The target is a BTB domain-containing protein from Glomeromycetes.

Target sequence: MTTTTTTTTTTQFLPLDQFVPDLQNVDFQGHLQLIDGIPINYILEKLHNLGPSYYNDKSTADTELHIKGYNKNPFFVHKEYLILQSNFFQKVFKNLTSGDVVTIGLPFPQNFEPILEYLYDGNDDKLYESLDADNYKKIWENVKYLGLGVKAVAVCEAFQEYSET

Starting nanobody, numbered sequentially along the chain: QVQLQESGGGLVQAGGSLRLSCAASGSTSSVRFYGWYRQAPGKEREQVAGIFGDIFEVYADSVKGRFTISRDNDTVYLQMNSLKPEDTAVYYCAAATGEDWRRPSDMDYWGQGTQVTVSS

Co-folded model of the target and the binder:
Amino acid sequence: MTTTTTTTTTTQFLPLDQFVPDLQNVDFQGHLQLIDGIPINYILEKLHNLGPSYYNDKSTADTELHIKGYNKNPFFVHKEYLILQSNFFQKVFKNLTSGDVVTIGLPFPQNFEPILEYLYDGNDDKLYESLDADNYKKIWENVKYLGLGVKAVAVCEAFQEYSET
Amino acid sequence: QVQLQESGGGLVQAGGSLRLSCAASGSTSSVRFYGWYRQAPGKEREQVAGIFGDIFEVYADSVKGRFTISRDNDTVYLQMNSLKPEDTAVYYCAAATGEDWRRPSDMDYWGQGTQVTVSS
């Protein structure tokens, strides 16, 4: 009998709902919010640290998301990453059941994925570096349409200020 | 105040297609959500697809990639492709004027239903 001790590193992620309280009517327009006494920015920090491991992962996602007119559908998404950072998605997910398929429209569908990545990783520099003269207004219109918070808007504003100098 | 009239049901072989239509009339400007529901004998009525204004569409997992909801003014369509025998049911158009749109009890108006039968 071989007595090989194998240390199995489990990369199993805990269900996201264990880390995110039930969130209704949260205002994301630049306001610091508390959820069960915990600052929402602390919850988002934890989610963003985990985000790259969850991004577009069908096995953990609760919703299949399609962007009307986009040719790289679908996206496999997790409600917590969306509803805490987007007034639009908060409304969409209010009535959704796990396993649903949702199709949404955007002002500029082809400019969606950098925004979704940002919702998962919270990386302002990465979002900024994805902007160029041709796309930044389109991404900004999508950011406004989705009702993202002041940090995402500030990234677009910073690029505009740079491009005008 | 809203009347819904379905059409387009019928008998089709497995793998075939049908397009259901729902003509809405009356106070249609108050409608926020149109849904297609289906009910097979002995089963509960279930939502298969819905459209919320010009904002989003939702589909049950059981029909994804096969069914497409669309709206042109006051006419709502359900394009049903790659039909299976388990899609056999009475299909109902429904409309909601409130913000809730999932359950049959959230719907304010119902059509009379149209039969879809998918034979093997």

All structures and binding changes here are computed, and none has been checked by experiment.

Does binding survive E57L+Y59V+D100E intact? No, it is predicted to weaken sharply. In the starting binder's CDR2, Glu57 forms a salt bridge with target Lys68, and the backbones of Glu57 and Tyr59 pair with target Thr103 and Val101. Binder Asp100, in CDR3, only grazes the target. The mutant cannot be placed reliably. Losing the salt bridge is a plausible cause, though the three swaps cannot be separated.

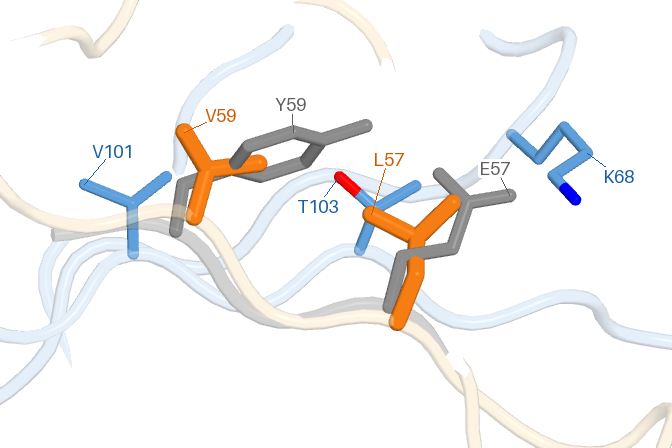
E57L and Y59V overlaid on the earlier pose, with old side chains gray, new ones orange, and target Lys68, Val101 and Thr103 blue. In every panel, a dashed line is a polar contact in that particular model; the text counts only contacts that most of the models share.

Does W101S make the nanobody bind better? Yes, predicted binding goes up. Binder Trp101 rests against target Asn95 and Leu96, whereas serine hydrogen-bonds to Asn95 through both backbone and side chain. Next door, binder Arg102 gains a bond to the backbone of target Lys94 and loses its salt bridge with target Asp100. Satisfying the polar amide of Asn95 seems to outweigh the losses, and this mutant becomes the working design.

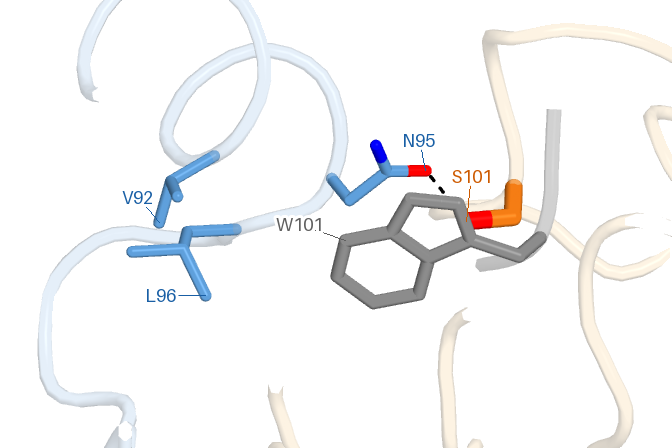
W101S beside target Val92, Asn95 and Leu96.

Is the nanobody a worse binder after F56G? Yes, it is predicted to be far worse than the working design. Binder Phe56 nestles among target Val92, Asn95, Val102 and Ile104, a mostly hydrophobic patch. Glycine has no side chain to cover that surface and may also loosen CDR2, which could explain why no convincing complex emerges.

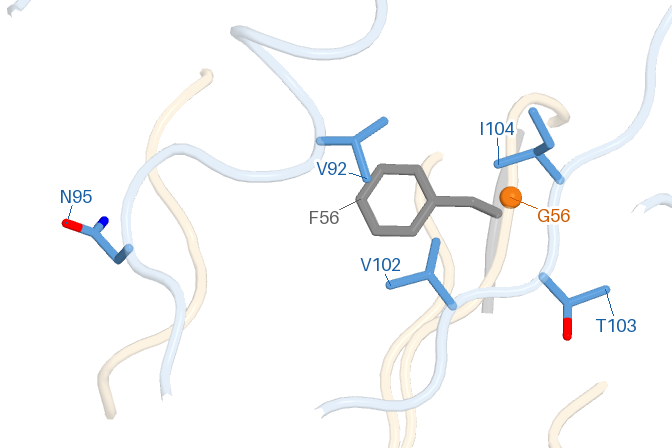
F56G among target Val92, Asn95, Val102 and Ile104.

Does D100W strengthen the binder's hold? No, modelled binding gets much weaker. Binder Asp100 only brushes target Lys94 and Asn95, so lost contacts hardly explain the drop, and the mutant's placement is uncertain. Perhaps the bulky indole crowds the target or reshapes CDR3.

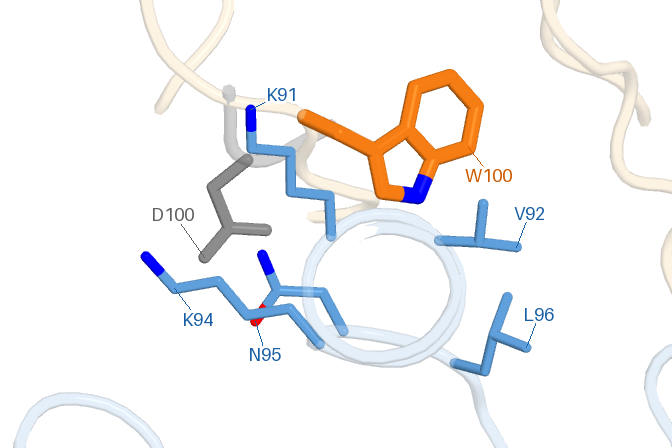
D100W near target Lys91, Lys94 and Asn95.

Does D100S+S101V raise, lower or preserve binding? It lowers it, by prediction. Binder position 100 stays at the fringe. Val101 keeps the backbone bond to target Asn95 and leans against it, but has no hydroxyl for the side-chain bond. Binder Arg102 also lets go of the backbone of target Lys94. These polar losses may be responsible, though neither swap is tested alone.

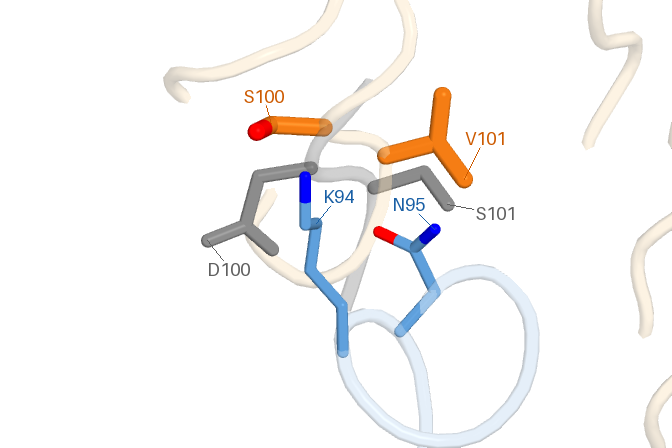
S101V and D100S beside target Lys94 and Asn95.

Will I55V+Y59M+S101R let the binder engage more strongly? No, it is expected to engage less strongly. Binder Val55 still meets target Phe88, and Met59 keeps the backbone pairing with target Val101. Binder Arg101 lacks serine's side-chain bond to target Asn95, and although its neighbours pick up bonds to that residue, Arg102 loses its hold on target Lys94. The contacts point tentatively to CDR3.

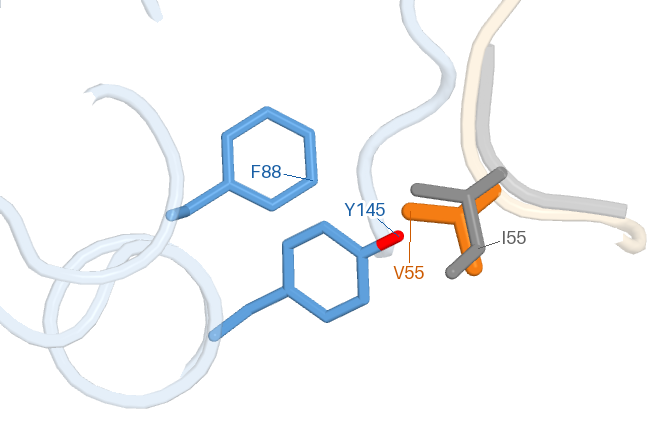
I55V with target Phe88 and Tyr145.

Does binding come through S101G intact? No, it weakens in the model. Glycine retains the backbone bond to target Asn95 but loses the side-chain one, and binder Arg102 again gives up its bond to target Lys94. A new salt bridge from binder Glu99 to target Lys91 apparently cannot compensate. This single swap suggests that serine's side chain matters, through its hydrogen bond or by steadying the loop.

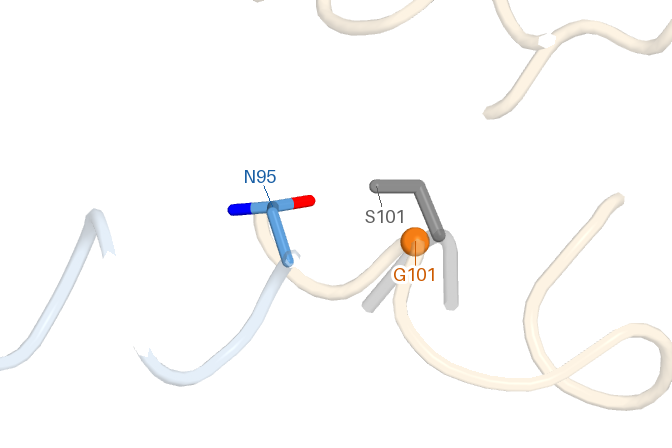
S101G next to target Asn95.

Does I55L+F56W+V58L make for a better binder? No, predicted binding is far worse. In the working design, these positions touch target Phe88, the patch around Val92, and Leu96, respectively. All three stay hydrophobic, yet the mutant finds no dependable pose. Shape probably matters here, and tryptophan may be too large for the patch.

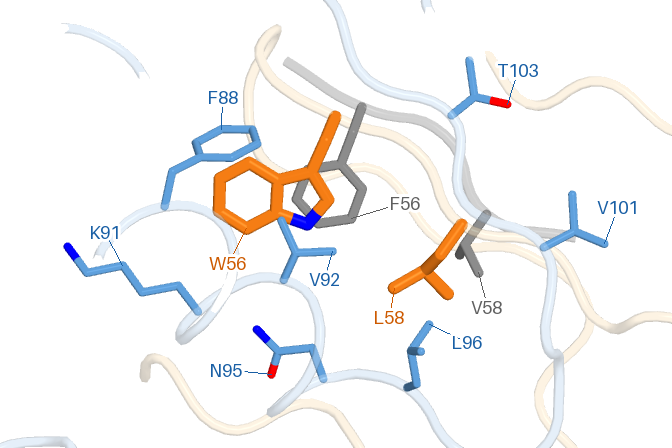
F56W and V58L with target Phe88, Val92, Asn95 and Leu96.

Is the binder worse off after I55T+F56W+D100Y? Yes, computed binding falls steeply. Binder Ile55, which lies against target Phe88, turns polar, while positions 56 and 100 both grow. The new contacts cannot be trusted, but tryptophan at 56 and an aromatic ring at 100 both echo earlier setbacks, so either could contribute.

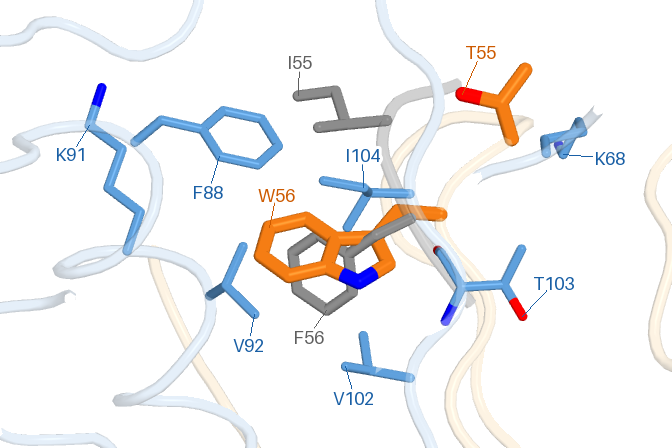
F56W and I55T overlaid on the earlier pose, near target Phe88, Val92 and Ile104.

Does E57Y+S101M+R102T tighten the binder's grip? No, the predicted grip is much weaker, with no clear binding arrangement. The swaps remove the charge facing target Lys68, the hydroxyl bonded to Asn95, and the long arginine lying along target Lys94, Asn95 and Leu96. With both binding loops altered, no one swap can take the blame.

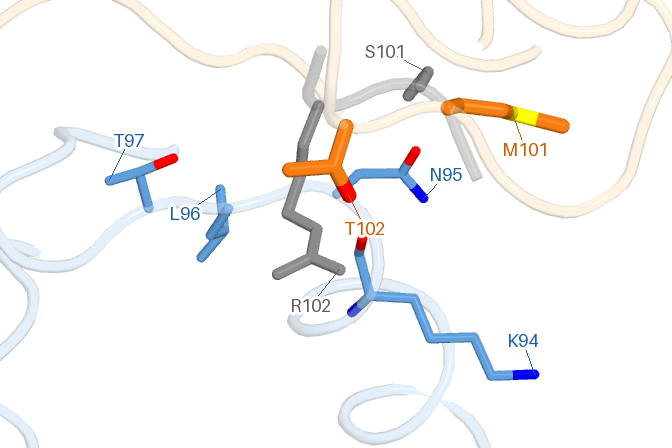
R102T and S101M overlaid on the earlier pose, beside target Lys94 through Thr97.

Is binding raised, lowered or preserved by D100N+R102M? It is lowered greatly in the prediction, and the mutant has no reliable pose. Asparagine is a modest change at the binder's peripheral position 100. Methionine keeps much of Arg102's length but cannot donate its hydrogen bond to the backbone of target Lys94, making it the likelier culprit.

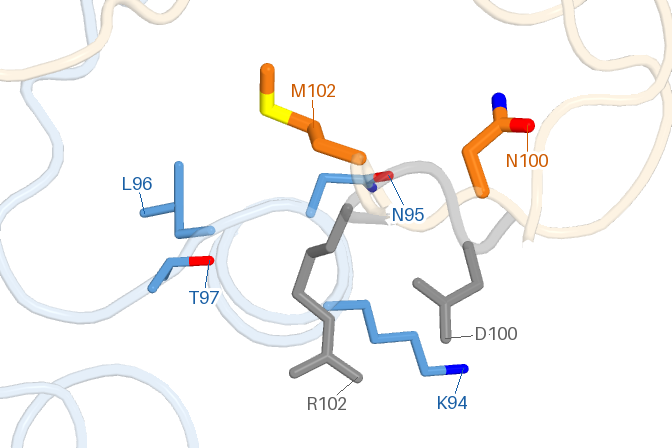
R102M and D100N overlaid on the earlier pose, near target Lys94 through Thr97.

Will I55F+D100K+R102H help the binder engage more strongly? No, far less strongly, according to the model. The mutant enlarges the side chain facing target Phe88, reverses the charge near target Lys94, and replaces binder Arg102 with a shorter, mostly neutral histidine. Charge repulsion or lost reach could be at work, but without a credible pose both are guesses.

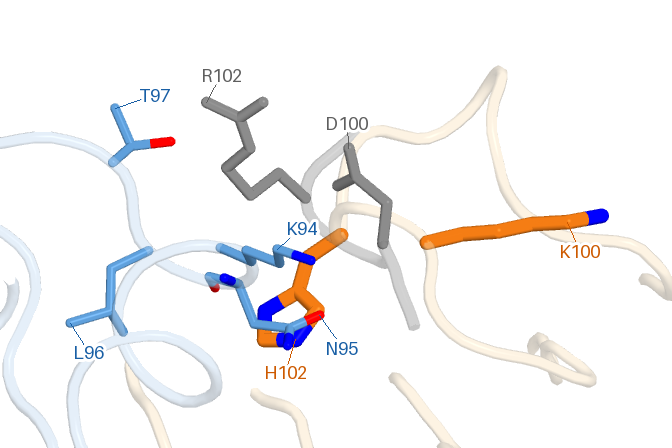
R102H and D100K overlaid on the earlier pose, with target Lys94 through Thr97.

Does binding survive F52Y+E57K+E99N? No, it is predicted to weaken severely. Binder Phe52 and Glu99 both contact target Asn95 in the working design, and where their replacements sit is unresolved. The clearest suspect is E57K, which would put a positive charge opposite target Lys68, turning attraction into repulsion.

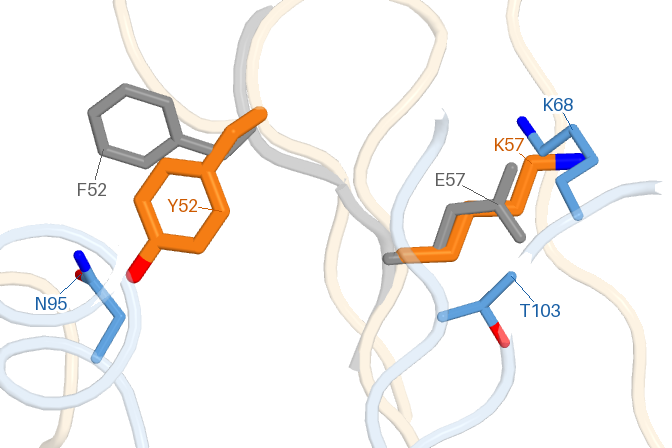
E57K and F52Y overlaid on the earlier pose, with target Lys68, Asn95 and Thr103.

Does F52M+S101A+R102Q improve binding? No, computed binding is much worse, and no pose is convincing. The binder loses a ring and a hydroxyl that both meet target Asn95, along with the positive charge at 102. Glutamine can still donate hydrogen bonds, hinting that polarity alone is not enough there, though the other swaps cloud that reading.

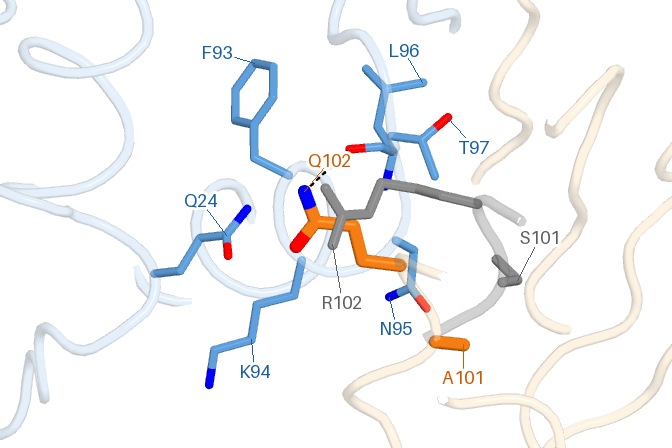
R102Q and S101A near target Phe93 through Thr97.

Is the nanobody a worse binder after Y59T+D100N+S101W? No, it is predicted to bind better. Binder Thr59 keeps the backbone pairing with target Val101, and Asn100 stays peripheral. Tryptophan returns to 101, now making both hydrogen bonds to target Asn95 while also pressing against Asn95 and Leu96. Binder Arg102 regains its salt bridge with target Asp100.

Since removing this tryptophan helped earlier, its value seems to depend on the surrounding sequence. All three swaps enter the working design.

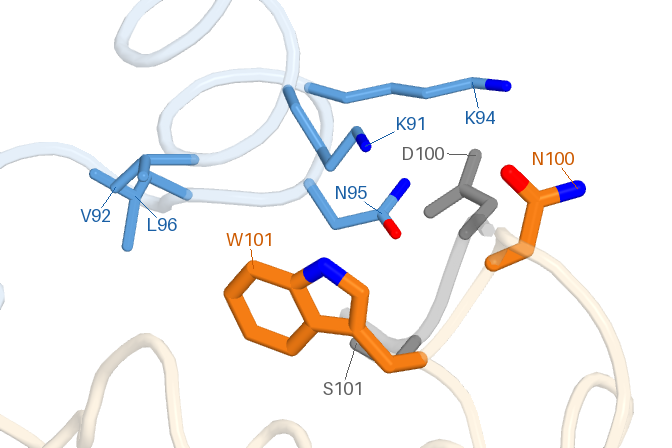
S101W and D100N beside target Lys94, Asn95 and Leu96.

Does I55T+F56L+E99D strengthen the binder's hold? No, predicted binding stays roughly where it was. Binder Thr55 trades contact with target Phe88 for a backbone bond to Gly105, Leu56 still covers target Val92, and the backbone of Asp99 bonds to target Asn95. Binder Arg102, however, loses its salt bridge. Gains and losses appear to cancel, and the working design is unchanged.

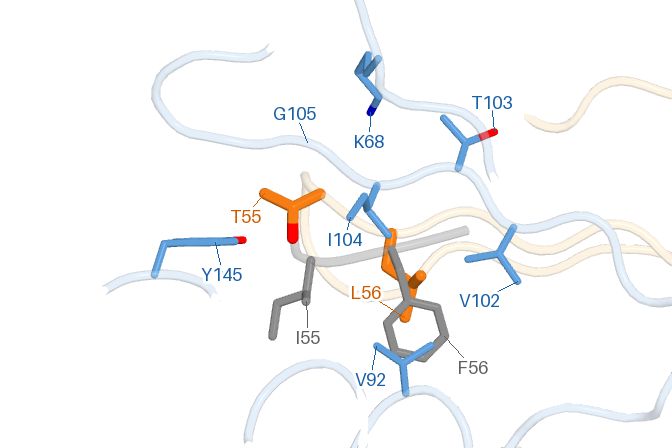
I55T and F56L with target Val92, Ile104 and Gly105.

Does I55F+R102K raise, lower or preserve binding? It raises it, in the prediction. Binder Phe55 takes over the contact with target Phe88, now with an aromatic ring. Lys102 drops arginine's bond to the backbone of target Asn95 but keeps the hydrogen bond to target Thr97 and the salt bridge with target Asp100. Better ring packing may help, though the contacts do not clearly explain the gain. Both swaps are kept, and the result suggests I55F was not the main problem in I55F+D100K+R102H.

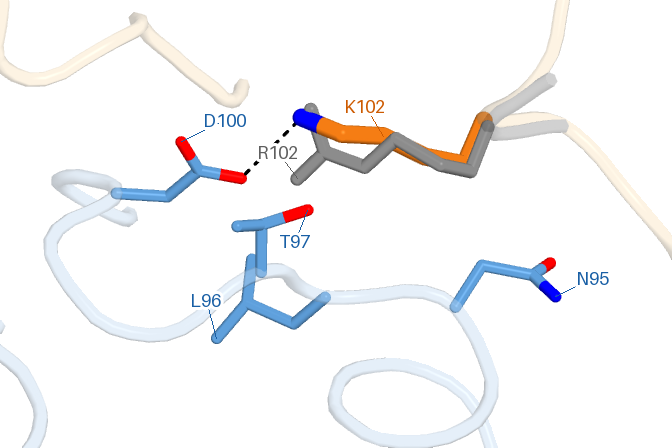
R102K with target Asn95, Leu96, Thr97 and Asp100.

The best design overall carries I55F+Y59T+D100N+R102K, with its original Trp101 restored. It has a confidently modelled interface and is predicted to bind far better than the starting nanobody.

Final sequence: QVQLQESGGGLVQAGGSLRLSCAASGSTSSVRFYGWYRQAPGKEREQVAGIFGDFFEVTADSVKGRFTISRDNDTVYLQMNSLKPEDTAVYYCAAATGENWKRPSDMDYWGQGTQVTVSS

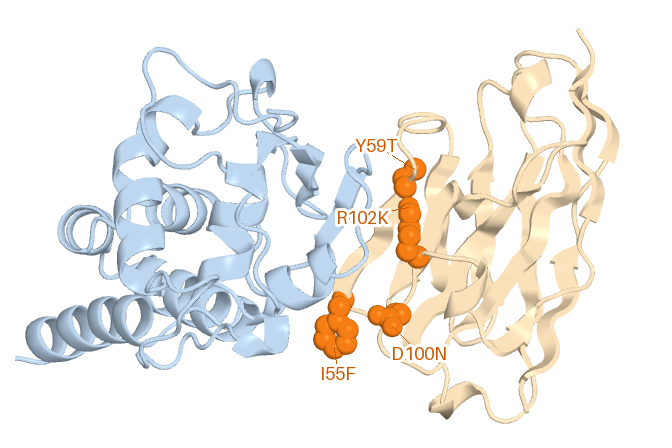
The final complex, with the target pale blue, the binder pale orange, and side chains that differ from the start as orange spheres.

The predictions favor a binder that grips this target with both CDR2 and CDR3. In CDR2, they favor hydrophobic side chains at 55 and 56 against target Phe88, Val92 and Ile104. Phenylalanine suits both, and leucine appears tolerable at 56. Binder positions 57 and 59 pair with a target strand through their backbones, with glutamate at 57 also answering target Lys68 and threonine sufficient at 59. Framework Lys64 adds a salt bridge with target Glu64.

In CDR3, they favor a side chain at 101 that hydrogen-bonds to target Asn95, either serine or, alongside Thr59 and Asn100, a tryptophan that also covers target Leu96. Binder position 102 does best with a long, positive side chain that reaches target Thr97 and Asp100.

The clearest things to avoid in the binder are glycine at 56 or 101 and tryptophan at 100, each predicted to weaken binding alone. Tryptophan at 56, replacing Glu57 and neutralizing position 102 also look unfavorable, though that evidence comes only from combined swaps.